Side chains at the interface of a minibinder and an ApeI-like protein

A phenylalanine sits on an exposed strand of the target, offering its ring to a binder's helix and its backbone to a binder's strand. The target is an ApeI dehydratase-like domain-containing protein from Photobacterium, and the binder is a 69-residue minibinder. All structures and binding outcomes here are computed, not measured.

Target sequence: MNRKAPTLLSSHIVDHHAVITLCVDHDLDDFKGHFSTFALLPGVSQIDWAVHFASHYFSDMPTEFKGMDVIKFQQPILPNTTITLTLEWVADKQKLHFNFSSLTPENETIIHSSGKITMGIAA

Starting binder sequence: MNAFAQIAFDTTVRVVRLAKSQGIDLEVLVIFRLGDEERRYIPKNEDQLRRVFESYDGGDIEFRFTPLN

The predicted pose of the binder on its target:
């Protein structure tokens, strides 16, 4: 069995906008091989999670990955971080926008990553 | 290679290979931003891409992907 998906803590979805809070559990399989001295959440995991949750919550979003415009990585995501995944499906442009962020104890926002994914139907 | 740069490199490779499996050749623009400085690279292959990320010395990493076909 896989070593589990991240723990869903909360979700708030309105139309094509979702704000999802997850625990990046330290025992996720995603951390294997990343890295021998300390663990960082892989970028591919971040993309996979964005598509997974968007497909679940946005039932009218097509499911085929067609490309990406941009990805930014600003801060690594560490094990056991409470992370906020913000999703927006922009249907007329066929773009799924995602953003991973967290809060400091002082309620200041840390931006970890963001990107734009093109989703479509099978050719 | 710095661990953060390794994450960025692995992600870029995955995106390029996934696009290629669907018949899409992607040009990759890699941008490193540190303070007021910006360094931009257009690697032509995976070896060049690796060397770009081996030169990473801190700051934000951005990738932009442009279809060639």
């Amino acid at each position: 069995m896989n070593r589990k998906a991240p723990t869903l803590l909360s979700s708030h979805i309105v139309d094509h906008h979702a704000v999802i809070t997850l625990c990046v559990d330290h025992d996720l399989d995603d951390f294997k091989g990343h890295f021998s001295t300390f663990a960082l959440l892989p970028g591919v995991s971040q993309i996979d999670w964005a598509v997974h949750f968007a497909s679940h919550y946005f039932s009218d979003m097509p499911t085929e990955f067609k490309g990406m415009d941009v990805i930014k990585f600003q801060q690594p995501i560490l094990p056991n971080t409470t992370i906020t995944l913000t999703l927006e499906w922009v249907a007329d442009k066929q773009k799924l926008h995602f953003n991973f962020s967290s809060l400091t104890p002082e309620n200041e926002t840390i931006i970890h990553s963001s990107g734009k994914i093109t989703m479509g139907i099978a050719a | 290679m710095n661990a953060f740069a390794q994450i960025a490199f692995d992600t870029t490779v995955r995106v390029v290979r996934l696009a290629k499996s669907q018949g899409i050749d992607l040009e990759v623009l890699v941008i490193f931003r540190l303070g007021d400085e910006e360094r931009r690279y257009i690697p032509k292959n995976e070896d060049q891409l690796r060397r770009v990320f081996e030169s990473y010395d801190g700051g934000d990493i951005e990738f932009r992907f442009t279809p060639l076909n």

That phenylalanine is target Phe73. The binder's first helix lies across it and the neighboring loops, while its third strand pairs with target Asp69, Ile71 and Phe73. Each candidate is compared with the reference, the best design so far, which is initially the starting binder.

The first candidate has glutamate in place of Ile7, which rests on target Phe35 and Leu40, and tryptophan in place of Phe63, which lies against target Ile71 and Phe73. Predicted binding deteriorates versus the reference, and both are dropped. No reliable complex emerges. A charge among nonpolar groups or an oversized ring could be responsible.

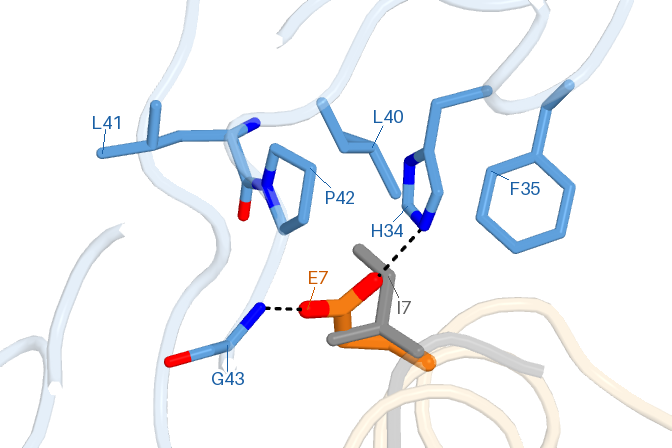
Glutamate in place of Ile7 near target Phe35 and Leu40, with the old side chain gray, the new one orange and target residues blue. Dashes in these pictures mark polar contacts in a single prediction; the text goes by what most predictions agree on, which may be fewer bonds.

Next comes leucine in place of Ala19, a helix residue with no consistent target contact. With leucine present, predicted binding rises sharply, and this becomes the reference. Leu19 reaches target Phe65 and Gly67, probably covering surface that alanine is too short to reach.

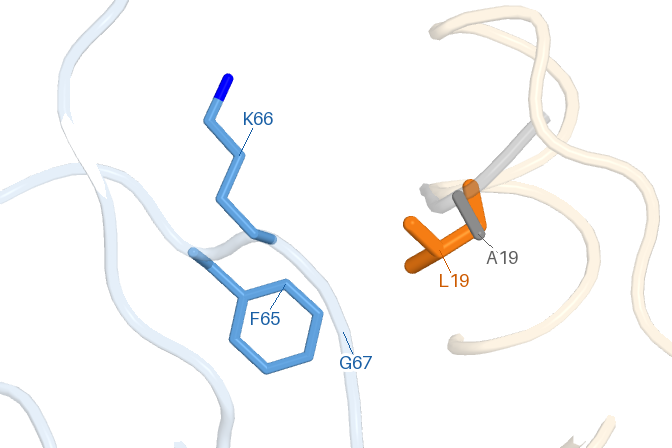
Leucine in place of Ala19, beside target Phe65, Lys66 and Gly67.

On the third strand, aspartate goes in place of Glu62, which leans on target Val70. This seems to diminish predicted affinity greatly, so Glu62 stays. The binder has no dependable placement. Since the charge is unchanged, the cause may be aspartate's shorter reach or poorer suitability for strands.

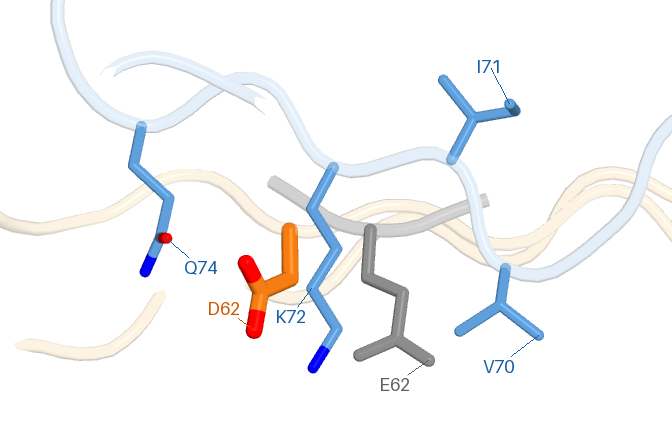
Aspartate in place of Glu62, near target Val70 and Lys72.

Asparagine is tried in place of Ile61, whose backbone hydrogen-bonds to that of target Phe73. In this binder, the mutation strongly reduces modelled binding and is discarded. The docking becomes uncertain. Asparagine can make the same backbone bond, so isoleucine's branched, nonpolar side chain may serve to hold the strand in shape.

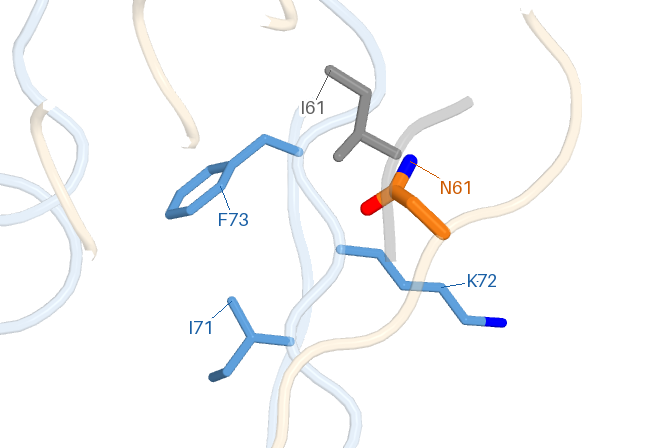
Asparagine in place of Ile61, opposite target Ile71, Lys72 and Phe73.

Another candidate combines methionine in place of the same Ile61 with isoleucine in place of binder Phe65, which touches target Met68 and Ile71 and pairs with the backbone of Asp69. Given both, the model would expect much diminished binding, and neither is kept. With no trustworthy pose, a less stable strand and lost aromatic packing are both plausible explanations.

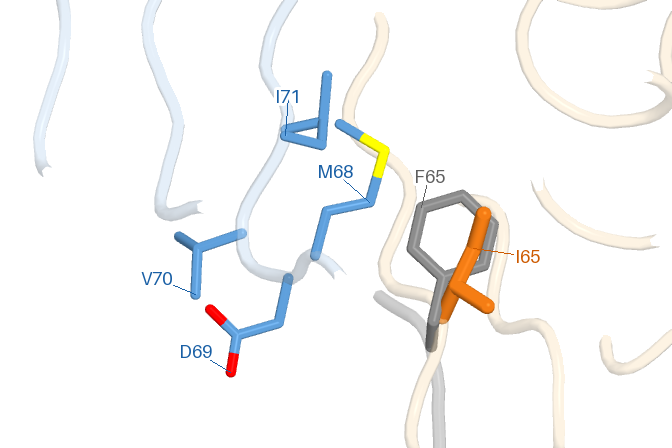
Isoleucine in place of binder Phe65, near target Met68, Asp69 and Ile71.

In the helix, tryptophan goes in place of both Thr11, which sits against target Gly43 and Phe73, and Gln22, which grazes target Phe65. Computed binding deteriorates severely versus the reference, which stands. The complex is poorly defined, and this pair alone cannot show which large ring is at fault.

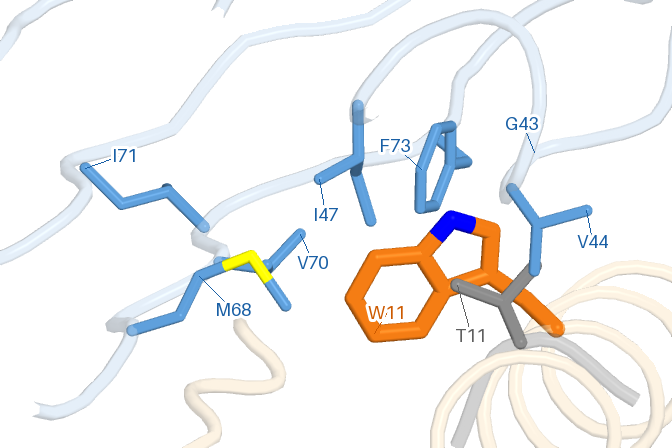
Tryptophan in place of Thr11, among target Gly43, Val44, Met68 and Phe73.

Tryptophan in place of Thr11 is then tried alone, over the same target Gly43 and Phe73. With it present, predicted binding falls steeply, so Thr11 stays. Again there is no clear pose. This mutation suffices to do harm, probably because the helix passes too close to the target to admit so much bulk.

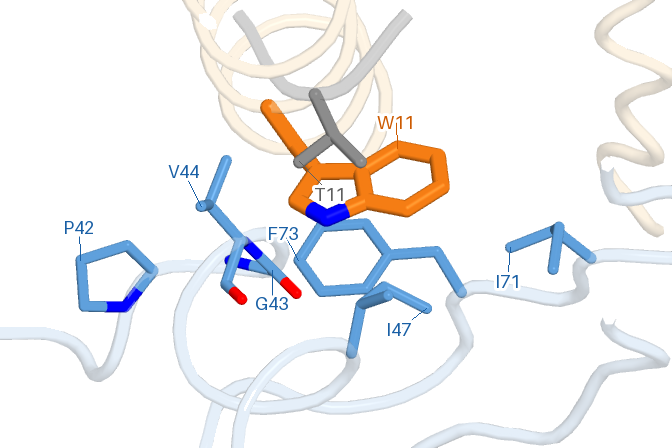
Tryptophan in place of Thr11, near target Pro42, Gly43, Ile47 and Phe73.

The next candidate has aspartate in place of Leu19, which covers target Phe65 and Gly67, and glutamine in place of Asp60, which hydrogen-bonds to target Gln74. The pair seems to diminish computed affinity greatly and is set aside. Asp19 only brushes target Lys66, and Gln60 touches Gln74 without the hydrogen bond. Either loss could matter, and new contacts from binder Ile7 to target His34 and binder Val15 to target Met68 do not compensate.

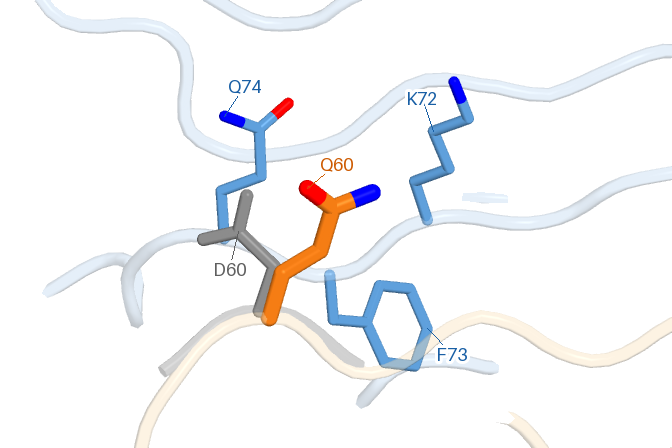
Glutamine in place of Asp60, beside target Lys72, Phe73 and Gln74.

Phenylalanine now goes in place of Leu19, again over target Phe65 and Gly67. In this binder, it sharply reduces predicted binding, and leucine is retained. No convincing arrangement results. Since alanine also trails leucine, the spot appears to suit a medium-sized nonpolar side chain.

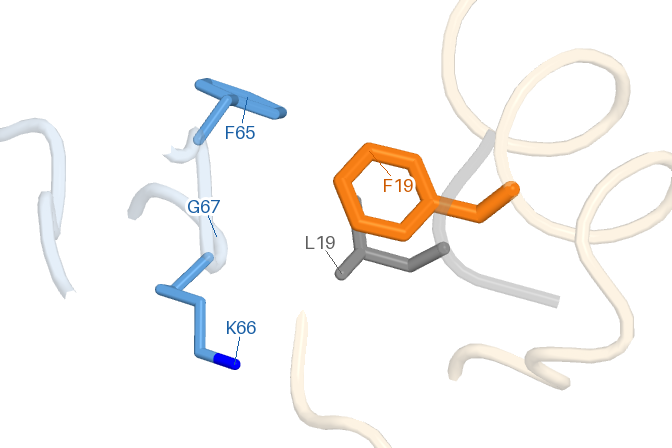
Phenylalanine in place of Leu19, near target Phe65, Lys66 and Gly67.

Early in the helix, leucine goes in place of Phe4, which lies along target Phe73, Gln74, Gln75 and Pro76. Given this mutation, the model would expect diminished binding, so Phe4 remains. Leucine keeps the same partners, while binder Ile7 gains target Phe73 and Pro76 and binder Ala3 loses target Phe35. A flat ring may simply cover this stretch better.

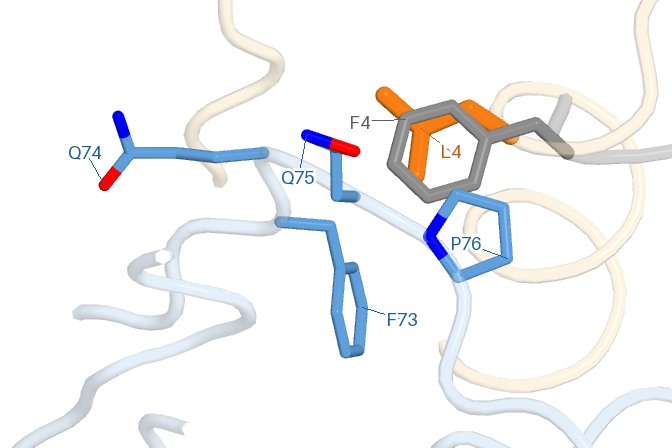
Leucine in place of Phe4, along target Phe73 through Pro76.

Back on the strand, phenylalanine goes in place of Glu62, the neighbor of target Val70. Modelled binding deteriorates heavily versus the reference, and glutamate is kept. The ring settles on target Lys72 instead, and binder Arg64 also loses Val70. Together with the aspartate result, this suggests that both length and charge matter beside that lysine.

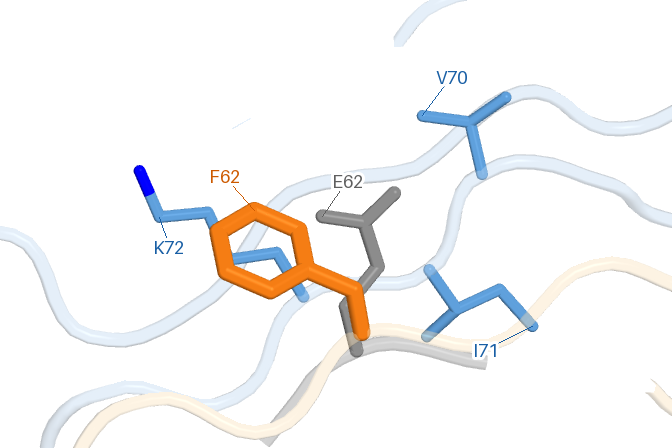
Phenylalanine in place of Glu62, near target Val70, Ile71 and Lys72.

Glutamate is tried in place of Ala3, which touches target Phe35 from the start of the helix. With glutamate present, predicted binding rises, making this the reference. Glu3 also touches Phe35, so the contacts do not explain the gain.

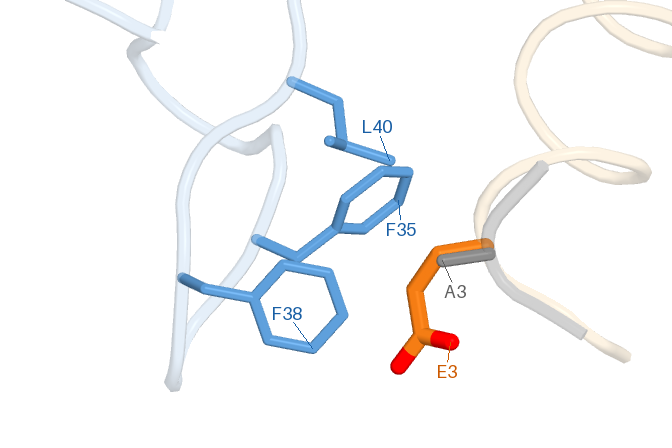
Glutamate in place of Ala3, near target Phe35, Phe38 and Leu40.

The following candidate puts alanine back in place of Glu3, beside target Phe35, and methionine in place of Ile7, which meets target Phe35, Leu40 and Pro42. The pair seems to enhance predicted affinity greatly and is carried forward. Ala3 touches target Phe35, Phe38 and Leu40, while Met7 reaches His34, Leu40, Pro42, Gly43 and Phe73. Binder Thr11 leaves target Val44 and gains a hydrogen bond to the Gly43 backbone. Only Met7 separates this design from the earlier reference with Ala3 and Leu19, so it earns the credit, probably because its flexible chain fits between the loop and Phe73.

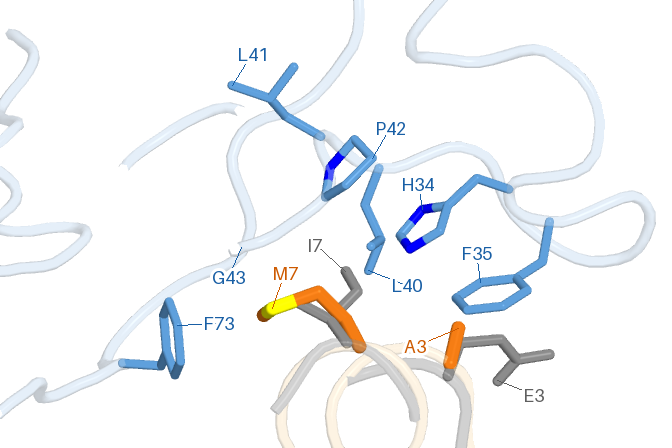
Methionine in place of Ile7 and alanine in place of Glu3, among target His34, Phe35, Leu40, Pro42 and Phe73.

Proline then goes in place of Arg33, a first-strand residue near the similarly charged target Lys72, along with serine in place of binder Phe65, the partner of target Met68, Asp69 and Ile71. In this binder, the pair reduces computed binding and is dropped. Neither new residue holds a lasting target contact. Binder Asp60 shifts from target Lys72 and Gln74 to Val70, and binder Tyr56 hydrogen-bonds to the target Phe73 backbone. The strand appears to slip, perhaps outweighing any relief of charge repulsion.

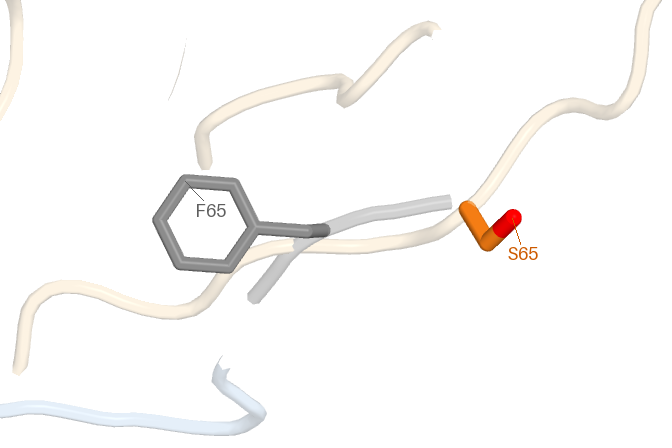
Serine in place of binder Phe65, with the old binder laid onto the new pose.

Lysine is tried in place of Met7, which lies among target His34, Leu40, Pro42, Gly43 and Phe73. Given lysine, the model would expect greatly diminished binding, so Met7 stays. The binder finds no settled position. Lysine is also long and flexible, which points to its charge as the likely problem in this largely nonpolar site.

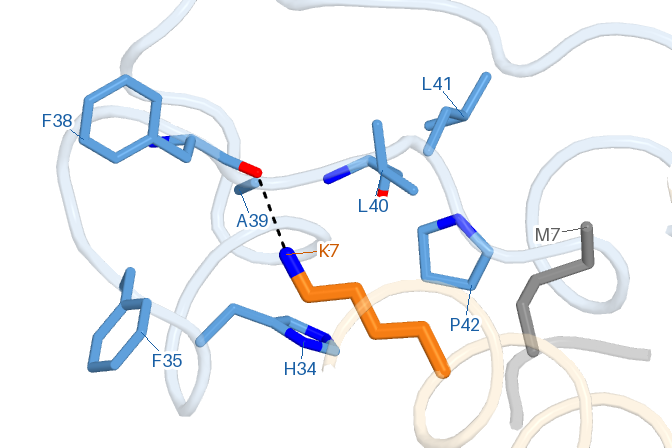
Lysine in place of Met7, near target His34, Phe35, Leu40 and Pro42.

Farther along the helix, phenylalanine goes in place of Arg14, which rests on target Val44. Predicted binding holds roughly steady versus the reference, which keeps arginine. The ring also rests on Val44, suggesting that either it or arginine's carbon chain can supply this contact.

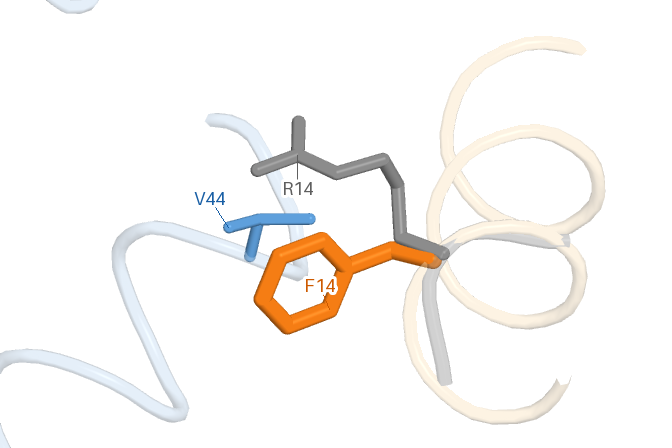
Phenylalanine in place of Arg14, beside target Val44.

The best design overall has methionine in place of Ile7 and leucine in place of Ala19. Its interface is confidently modelled, and its predicted binding is far better than that of the start.

Final binder sequence: MNAFAQMAFDTTVRVVRLLKSQGIDLEVLVIFRLGDEERRYIPKNEDQLRRVFESYDGGDIEFRFTPLN

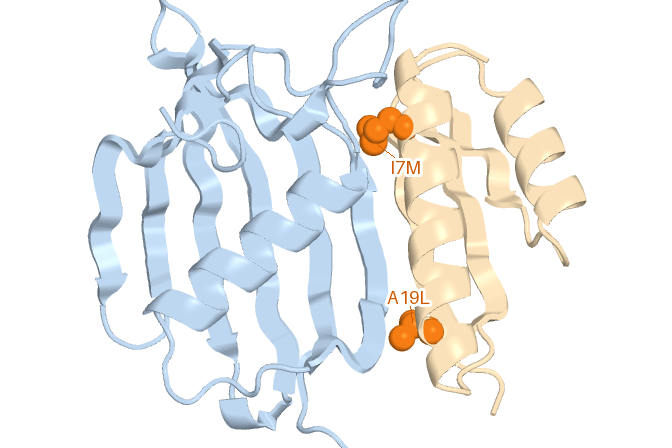
The whole final complex, with the target pale blue, the binder pale orange and side chains that differ from the start as orange spheres.

The predictions favor a binder helix whose side chains match the space available: an aromatic Phe4 along target Phe73 through Pro76, a flexible, uncharged Met7 between the loop and target Phe73, a small Thr11 over target Gly43, and a medium-sized Leu19 on target Phe65 and Gly67. Binder positions 3 and 14 appear more accommodating.

Alongside the helix, they favor a strand paired with the target's edge, keeping binder Ile61 and Glu62. Binder Asp60, Phe63 and Phe65 also look worth preserving, though each is changed only together with another mutation. The predictions argue against charge at position 7, large rings at 11 and 19, and mutations likely to unsettle the paired strand.